# Mutating a nanobody against a nucleotidyl transferase domain

The surface covered by the nanobody combined acidic side chains, a stretch of strand backbone and hydrophobic patches on helices and loops. It belonged to a polymerase nucleotidyl transferase domain-containing protein from Gammaproteobacteria. All structures and binding effects here were predicted, and none is an experimental finding.

Target sequence: MNETNDSNISISPREHAIVRDILKKYIAQYDVWAFGSRVKGPHKPYSDLDLVVMSNQPLEIGVYSDLVDAFTESDLPWKVDIVDWSTTSATFRDIILQRRCLIQKGNEPISKVDLK

Starting nanobody: DVQLVESGGGLVQPGGSLRLSCAASGFTISEYTMGWFRQAPGKEREFIGAIRWGTGSTYYAISERGRFTISRDNSKNTLYLQMNSLRPEDTAVYYCAALLYPYTSVRFSLLYDYWGQGTLVTVSS

The predicted pose of the binder on its target:
């Protein structure tokens, strides 16, 4: 069980399991990091969960749409916001890298993703 | 060249309403995600809401739900923010912005490519 990052993301174990299952079903190949208020704080009970998908090219339309739909239809009490890493600026990347927690390790051979 | 120009800011009493406009030139607003942000003195820029390209589905910050409405008029290439039940805490400079890439988060200002100059809204008696 890969629970080493639970203590660093302000979500319940049940909520975490829902998120993990959706990410595994739709984008298992990608590393996914949590960032934003549920990692850095402070947050409100209804704050979005901010996730960045460590892509090296823009996500395919079908992949992005299916992922967003899955989270929208889930039992989560807040929204999940998906950032496509490949389309971010260097400035935004610095912000993400400063405070982040790994929520999914990709299950395929290492794809090259520039961290900066 | 691409330009966004906000207008409609001003002084309004608590409980009042105000409609902001954002006139776009150099591009067609329905082809991009358009967002509204605000920045109060001494505070970080805050996301209000966005209207996505194409069919125009909207997404709002939870804190603004029910008071603010985003719309656009494609024939005038103009984005609108209708603000109701205004409070002193809504005092800020309001900005419109355009997001070029459609399949990512709409909430983060650093993802937006084009920005207007802002229009000041002051809520005070």
């Amino acid at each position: 069980m890969n629970e080493t990052n639970d203590s660093n993301i302000s979500i319940s174990p049940r909520e975490h399991a829902i998120v993990r299952d959706i990410l595994k079903k739709y984008i298992a190949q990608y590393d996914v990091w949590a960032f934003g208020s549920r990692v850095k704080g402070p947050h409100k009970p209804y704050s979005d969960l901010d996730l960045v998908v460590m892509s090296n090219q823009p996500l395919e339309i079908g992949v992005y749409s299916d992922l967003v739909d899955a989270f929208t239809e889930s039992d989560l009490p807040w929204k999940v916001d998906i950032v496509d890493w490949s389309t971010t600026s260097a400035t935004f990347r610095d912000i993400i890298l400063q405070r982040r927690c790994l929520i999914q390790k990709g299950n395929e051979p290492i794809s090259k993703v520039d961290l900066k | 060249d691409v330009q966004l120009v906000e207008s409609g800011g001003g002084l309004v009493q608590p409980g009042g309403s105000l409609r902001l406009s954002c006139a776009a030139s150099g591009f067609t607003i329905s082809e991009y995600t358009m967002g509204w942000f605000r920045q109060a003195p001494g505070k970080e820029r805050e996301f209000i809401g966005a209207i996505r390209w194409g069919t125009g589905s909207t997404y709002y910050a939870i804190s603004e739900r029910g008071r603010f409405t985003i719309s656009r008029d494609n024939s005038k290439n103009t984005l609108y923010l209708q603000m109701n039940s205004l409070r002193p805490e809504d005092t800020a400079v309001y900005y419109c912005a355009a997001l070029l890439y459609p399949y990512t988060s709409v909430r983060f200002s650093l993802l937006y490519d084009y920005w207007g100059q802002g229009t000041l809204v002051t809520v005070s008696s």

Residues are numbered sequentially along each chain, not by an antibody scheme. The binder's CDR3 loop made most of the starting contacts. Each candidate was made by mutating the current lead, initially the starting nanobody.

## 1. S105->N

With S105->N in CDR3, the current lead remained by far the better predicted binder. Binder S105 had hydrogen-bonded to target D81 and paired backbone to backbone with target I82. The candidate could not be placed reliably, perhaps because asparagine fitted poorly so close to the strand.

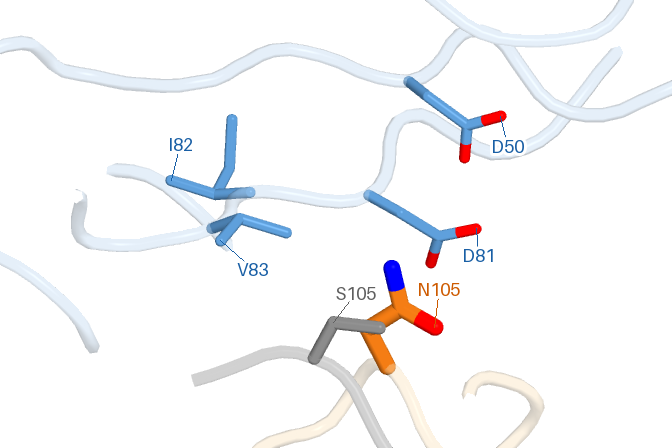
S105->N near target D50, D81, I82 and V83, with the old side chain gray, the new one orange and target residues blue. Only one of the repeated predictions is pictured each time, with dashes for its possible hydrogen bonds; the description keeps to bonds found in a majority of the models.

## 2. S105->G

As a result of S105->G, predicted affinity fell sharply, and no dependable binding arrangement emerged. Glycine could in principle have kept the backbone bond to target I82, but it lacked a hydroxyl for target D81. Smallness alone seemed insufficient.

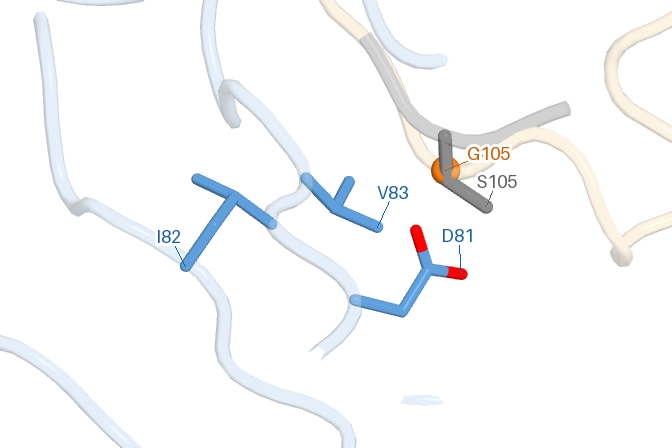
S105->G beside target D81, I82 and V83.

## 3. Y103->V

The Y103->V candidate was predicted to bind far more weakly than the current lead. The CDR3 tyrosine had rested against target I61 and Y64, both helical residues. The new complex was uncertain, possibly because short, beta-branched valine suited that surface poorly.

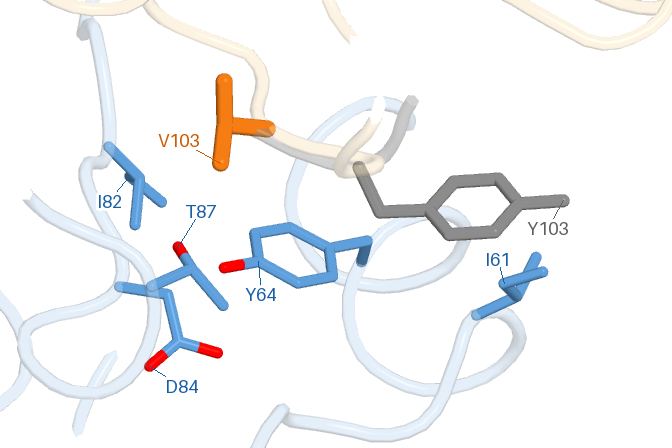
Y103->V with target I61, Y64, I82, D84 and T87.

## 4. Y103->N and T104->G

Due to Y103->N and T104->G, the modelled interaction was severely undermined. Alongside the packing of binder Y103, binder T104 had hydrogen-bonded through its backbone to target Y64 and also bonded to the backbone of target D84. No reliable structure resulted, and the mutations' effects could not be separated.

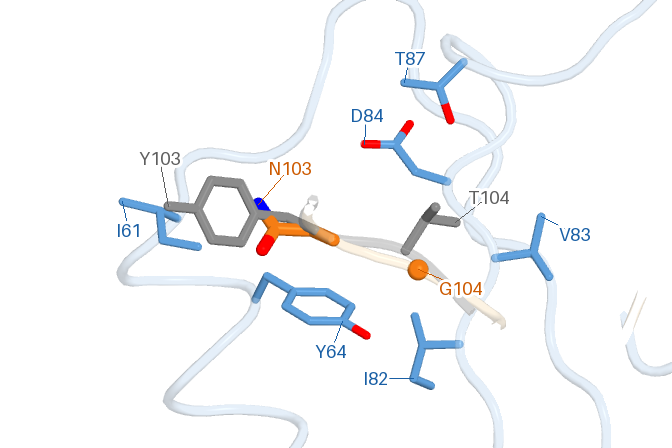
Y103->N and T104->G near target I61, Y64 and D84.

## 5. T104->Y

Once T104->Y was introduced, predicted binding fell far short of the current lead's. The candidate's placement was unresolved. Threonine's compact shape and short reach to the target D84 backbone were probably hard for a long aromatic side chain to reproduce.

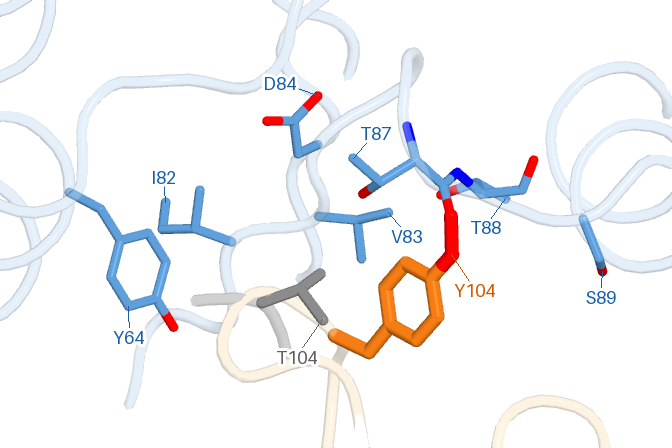
T104->Y near target Y64, V83, D84 and T87.

## 6. R107->K

As a result of R107->K, predicted affinity increased. The CDR3 arginine had formed salt bridges with target D48, D50 and D81. Lysine kept those to D48 and D50 and packed against D81, while binder S105 gained contact with target V83.

The slimmer cation may have let the loop settle better, even without the bridge to target D81. This candidate became the current lead.

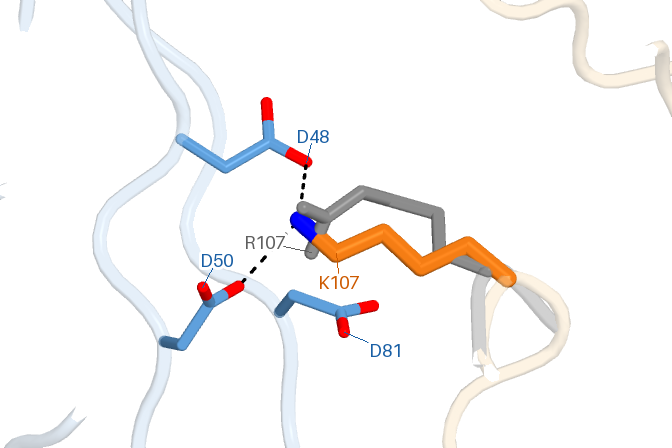
R107->K among target D48, D50 and D81.

## 7. T104->S and F108->Y

For the candidate carrying T104->S and F108->Y, computed binding was much weaker than the current lead's. In CDR3, T104 had bonded to target Y64 and D84, and F108 had nestled against target F35, V83 and F92. One mutation removed a methyl group and the other added a hydroxyl, but without a trustworthy structure neither could be singled out.

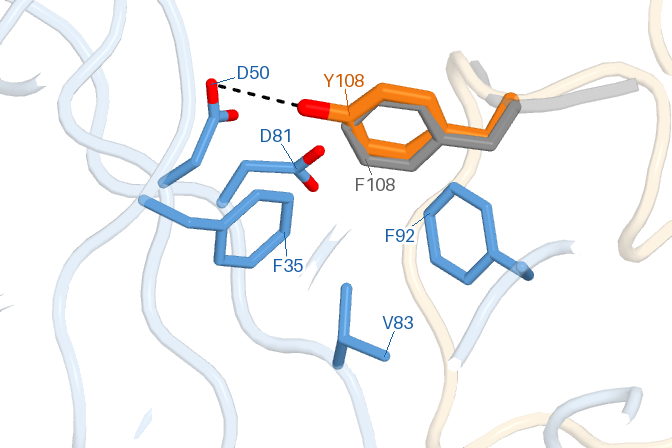
F108->Y with target F35, D50, D81, V83 and F92.

## 8. L99->Q and F108->Y

Due to L99->Q and F108->Y, the predicted interaction was weakened. CDR3 position 99 had no persistent target contact before or after. Binder Y108 retained the ring's packing and added a hydrogen bond to target D50, while binder L110 lost contact with target T91.

An added hydrogen bond thus did not guarantee improvement. The cost could have come from the new hydroxyl or from glutamine altering the loop.

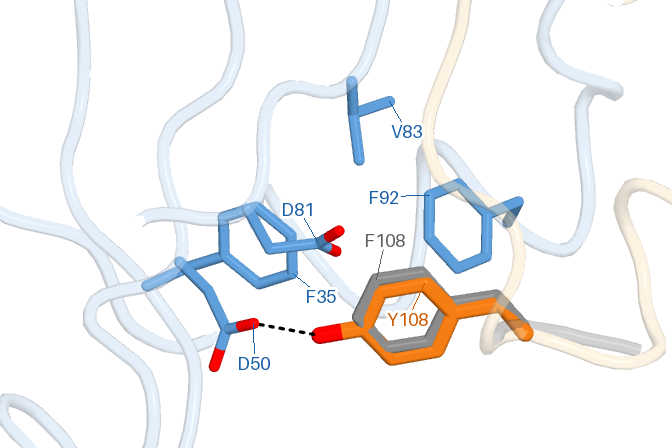
F108->Y beside target F35, D50, D81, V83 and F92.

## 9. D113->N

With D113->N, the current lead was outperformed as a predicted binder. Neither residue at this CDR3 position touched the target steadily, so contacts did not explain the gain. Removing a negative charge may have eased the approach to an acidic surface. The mutation joined R107->K in the current lead.

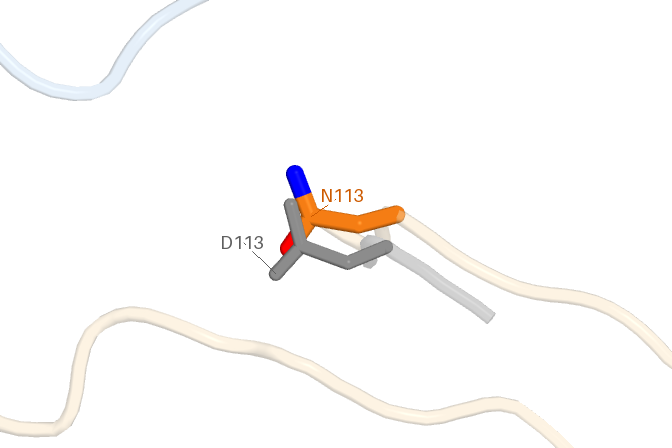
D113->N, with no target residue close enough to draw.

## 10. Y101->T and F108->S

As a result of Y101->T and F108->S, computed affinity dropped steeply. Binder Y101, in CDR3, had lain against target P58, D84 and T87, hydrogen-bonding to D84 and the L59 backbone. Binder F108 had covered target F35, D50, V83 and F92. No convincing complex formed, plausibly because removing both rings sacrificed too much packing.

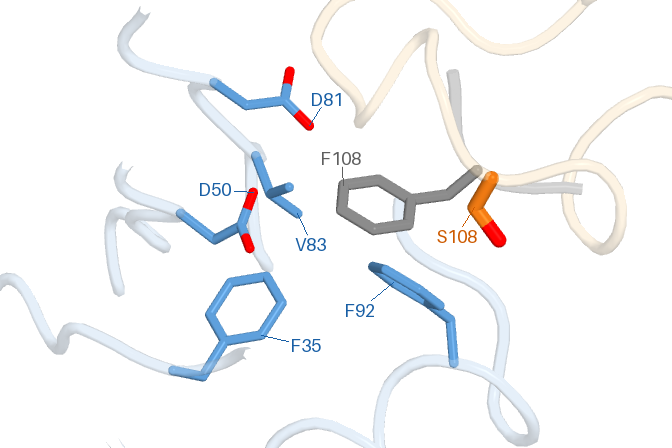
F108->S near target F35, D50, D81, V83 and F92.

## 11. T104->S

The T104->S candidate had far weaker modelled binding than the current lead. Serine preserved the backbone bond to target Y64 but lost the bond to the target D84 backbone. Binder R52, in CDR2, also lost its hydrogen bond to target Y64.

Threonine's methyl group probably helped orient its hydroxyl. This mutation might therefore have been enough to explain candidate 7.

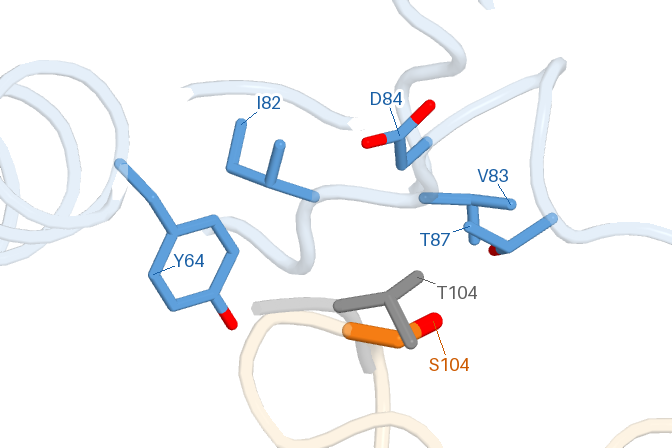
T104->S with target Y64, I82, V83, D84 and T87.

## 12. W53->G and Y103->N

Due to W53->G and Y103->N, the predicted interaction was reinforced. Binder N103 still packed against target I61 and Y64, and added a hydrogen bond to the backbone of target L59, a natural partner for an amide. CDR2 position 53 made no lasting target contact in either form, though losing tryptophan could have acted indirectly.

Neither mutation could be credited alone, and both entered the current lead. In hindsight, T104->G looked the likelier liability in candidate 4.

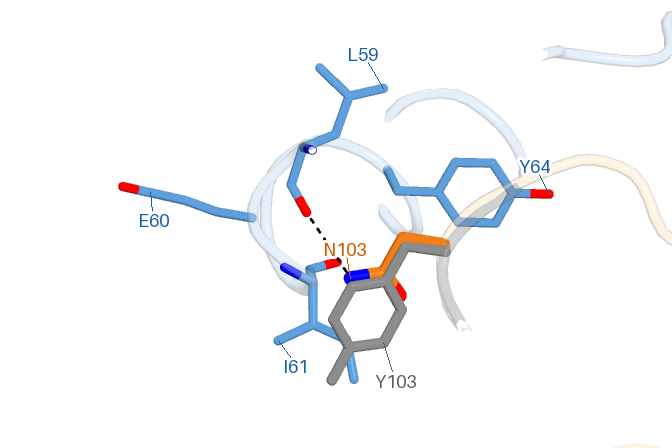
Y103->N beside target L59, E60, I61 and Y64.

## 13. S105->L

With S105->L in place, the current lead stayed well ahead in predicted binding. Serine had engaged target D81, I82 and V83, whereas the leucine candidate found no credible placement. Together with asparagine and glycine, this suggested a site needing both small size and a hydroxyl.

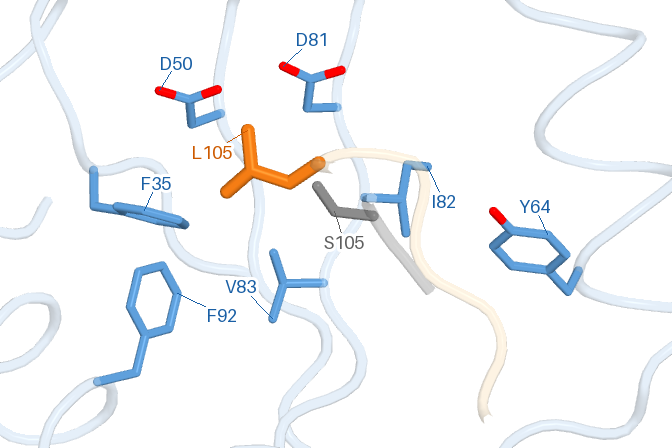
S105->L near target D81, I82, V83 and F92.

## 14. Y59->E

As a result of Y59->E, expected affinity decreased greatly. The CDR2 tyrosine had only grazed target K79. Glutamate formed a salt bridge with it but came close to negatively charged target D81.

Binder R52 lost its bond to target Y64, and binder N103 left target L59 and I61 for the target D84 backbone. New packing of binder P102 against target I61 and binder T104 against target V68 did not compensate. Charge repulsion may have driven this rearrangement.

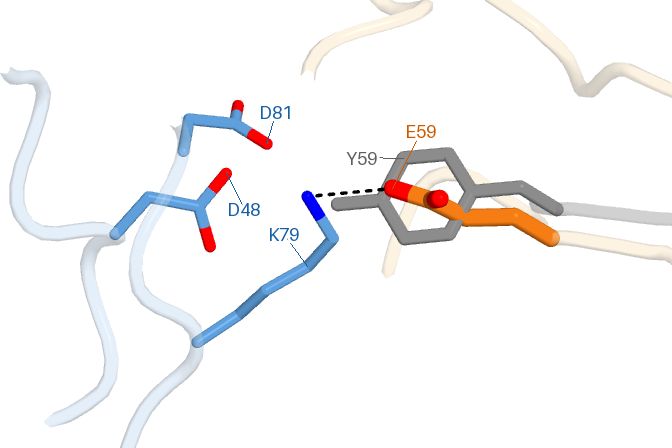
Y59->E with target D48, K79 and D81.

## 15. L111->K

The L111->K candidate was predicted to bind much less strongly than the current lead. The CDR3 leucine had leaned on target T88 and F92, while lysine maintained no target contact. Its charged tip presumably preferred water to that largely nonpolar patch.

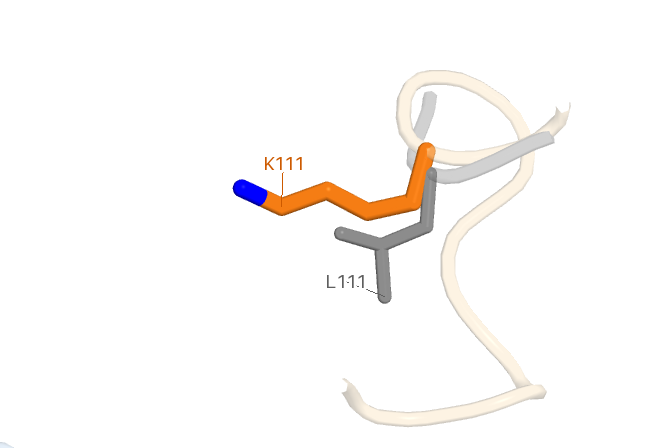
L111->K, with the old binder laid onto the new pose and no target residue close enough to draw.

## The final design and what the target favors

Candidate 12 was the best overall, carrying W53->G, Y103->N, R107->K and D113->N. Its predicted binding was far better than the starting nanobody's, and its interface was modelled with confidence.

Final nanobody: DVQLVESGGGLVQPGGSLRLSCAASGFTISEYTMGWFRQAPGKEREFIGAIRGGTGSTYYAISERGRFTISRDNSKNTLYLQMNSLRPEDTAVYYCAALLYPNTSVKFSLLYNYWGQGTLVTVSS

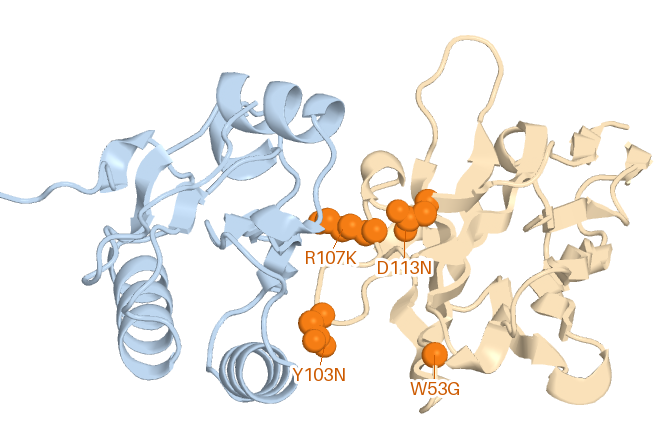
The final complex, with the target pale blue, the binder pale orange and side chains that differ from the start as orange spheres.

The predictions favored an interface carried by CDR3, with threonine at binder position 104 and serine at 105 bonding along the target strand from D81 to D84. They preferred lysine to arginine at binder position 107, facing target D48 and D50. Hydrophobic binder residues F108, L110 and L111 covered the patch around target F92, and aromatic binder Y101 rested on target T87. Binder R52 bonded to target Y64, while asparagine at binder position 103, favored together with G53, combined packing with a bond to the target backbone.

The predictions argued against either enlarging or trimming binder T104 and S105, against valine at binder position 103, and against lysine at 111. They also favored less negative charge on the binder, with neutral asparagine at 113 and no glutamate near target D81, even where it offered a new salt bridge.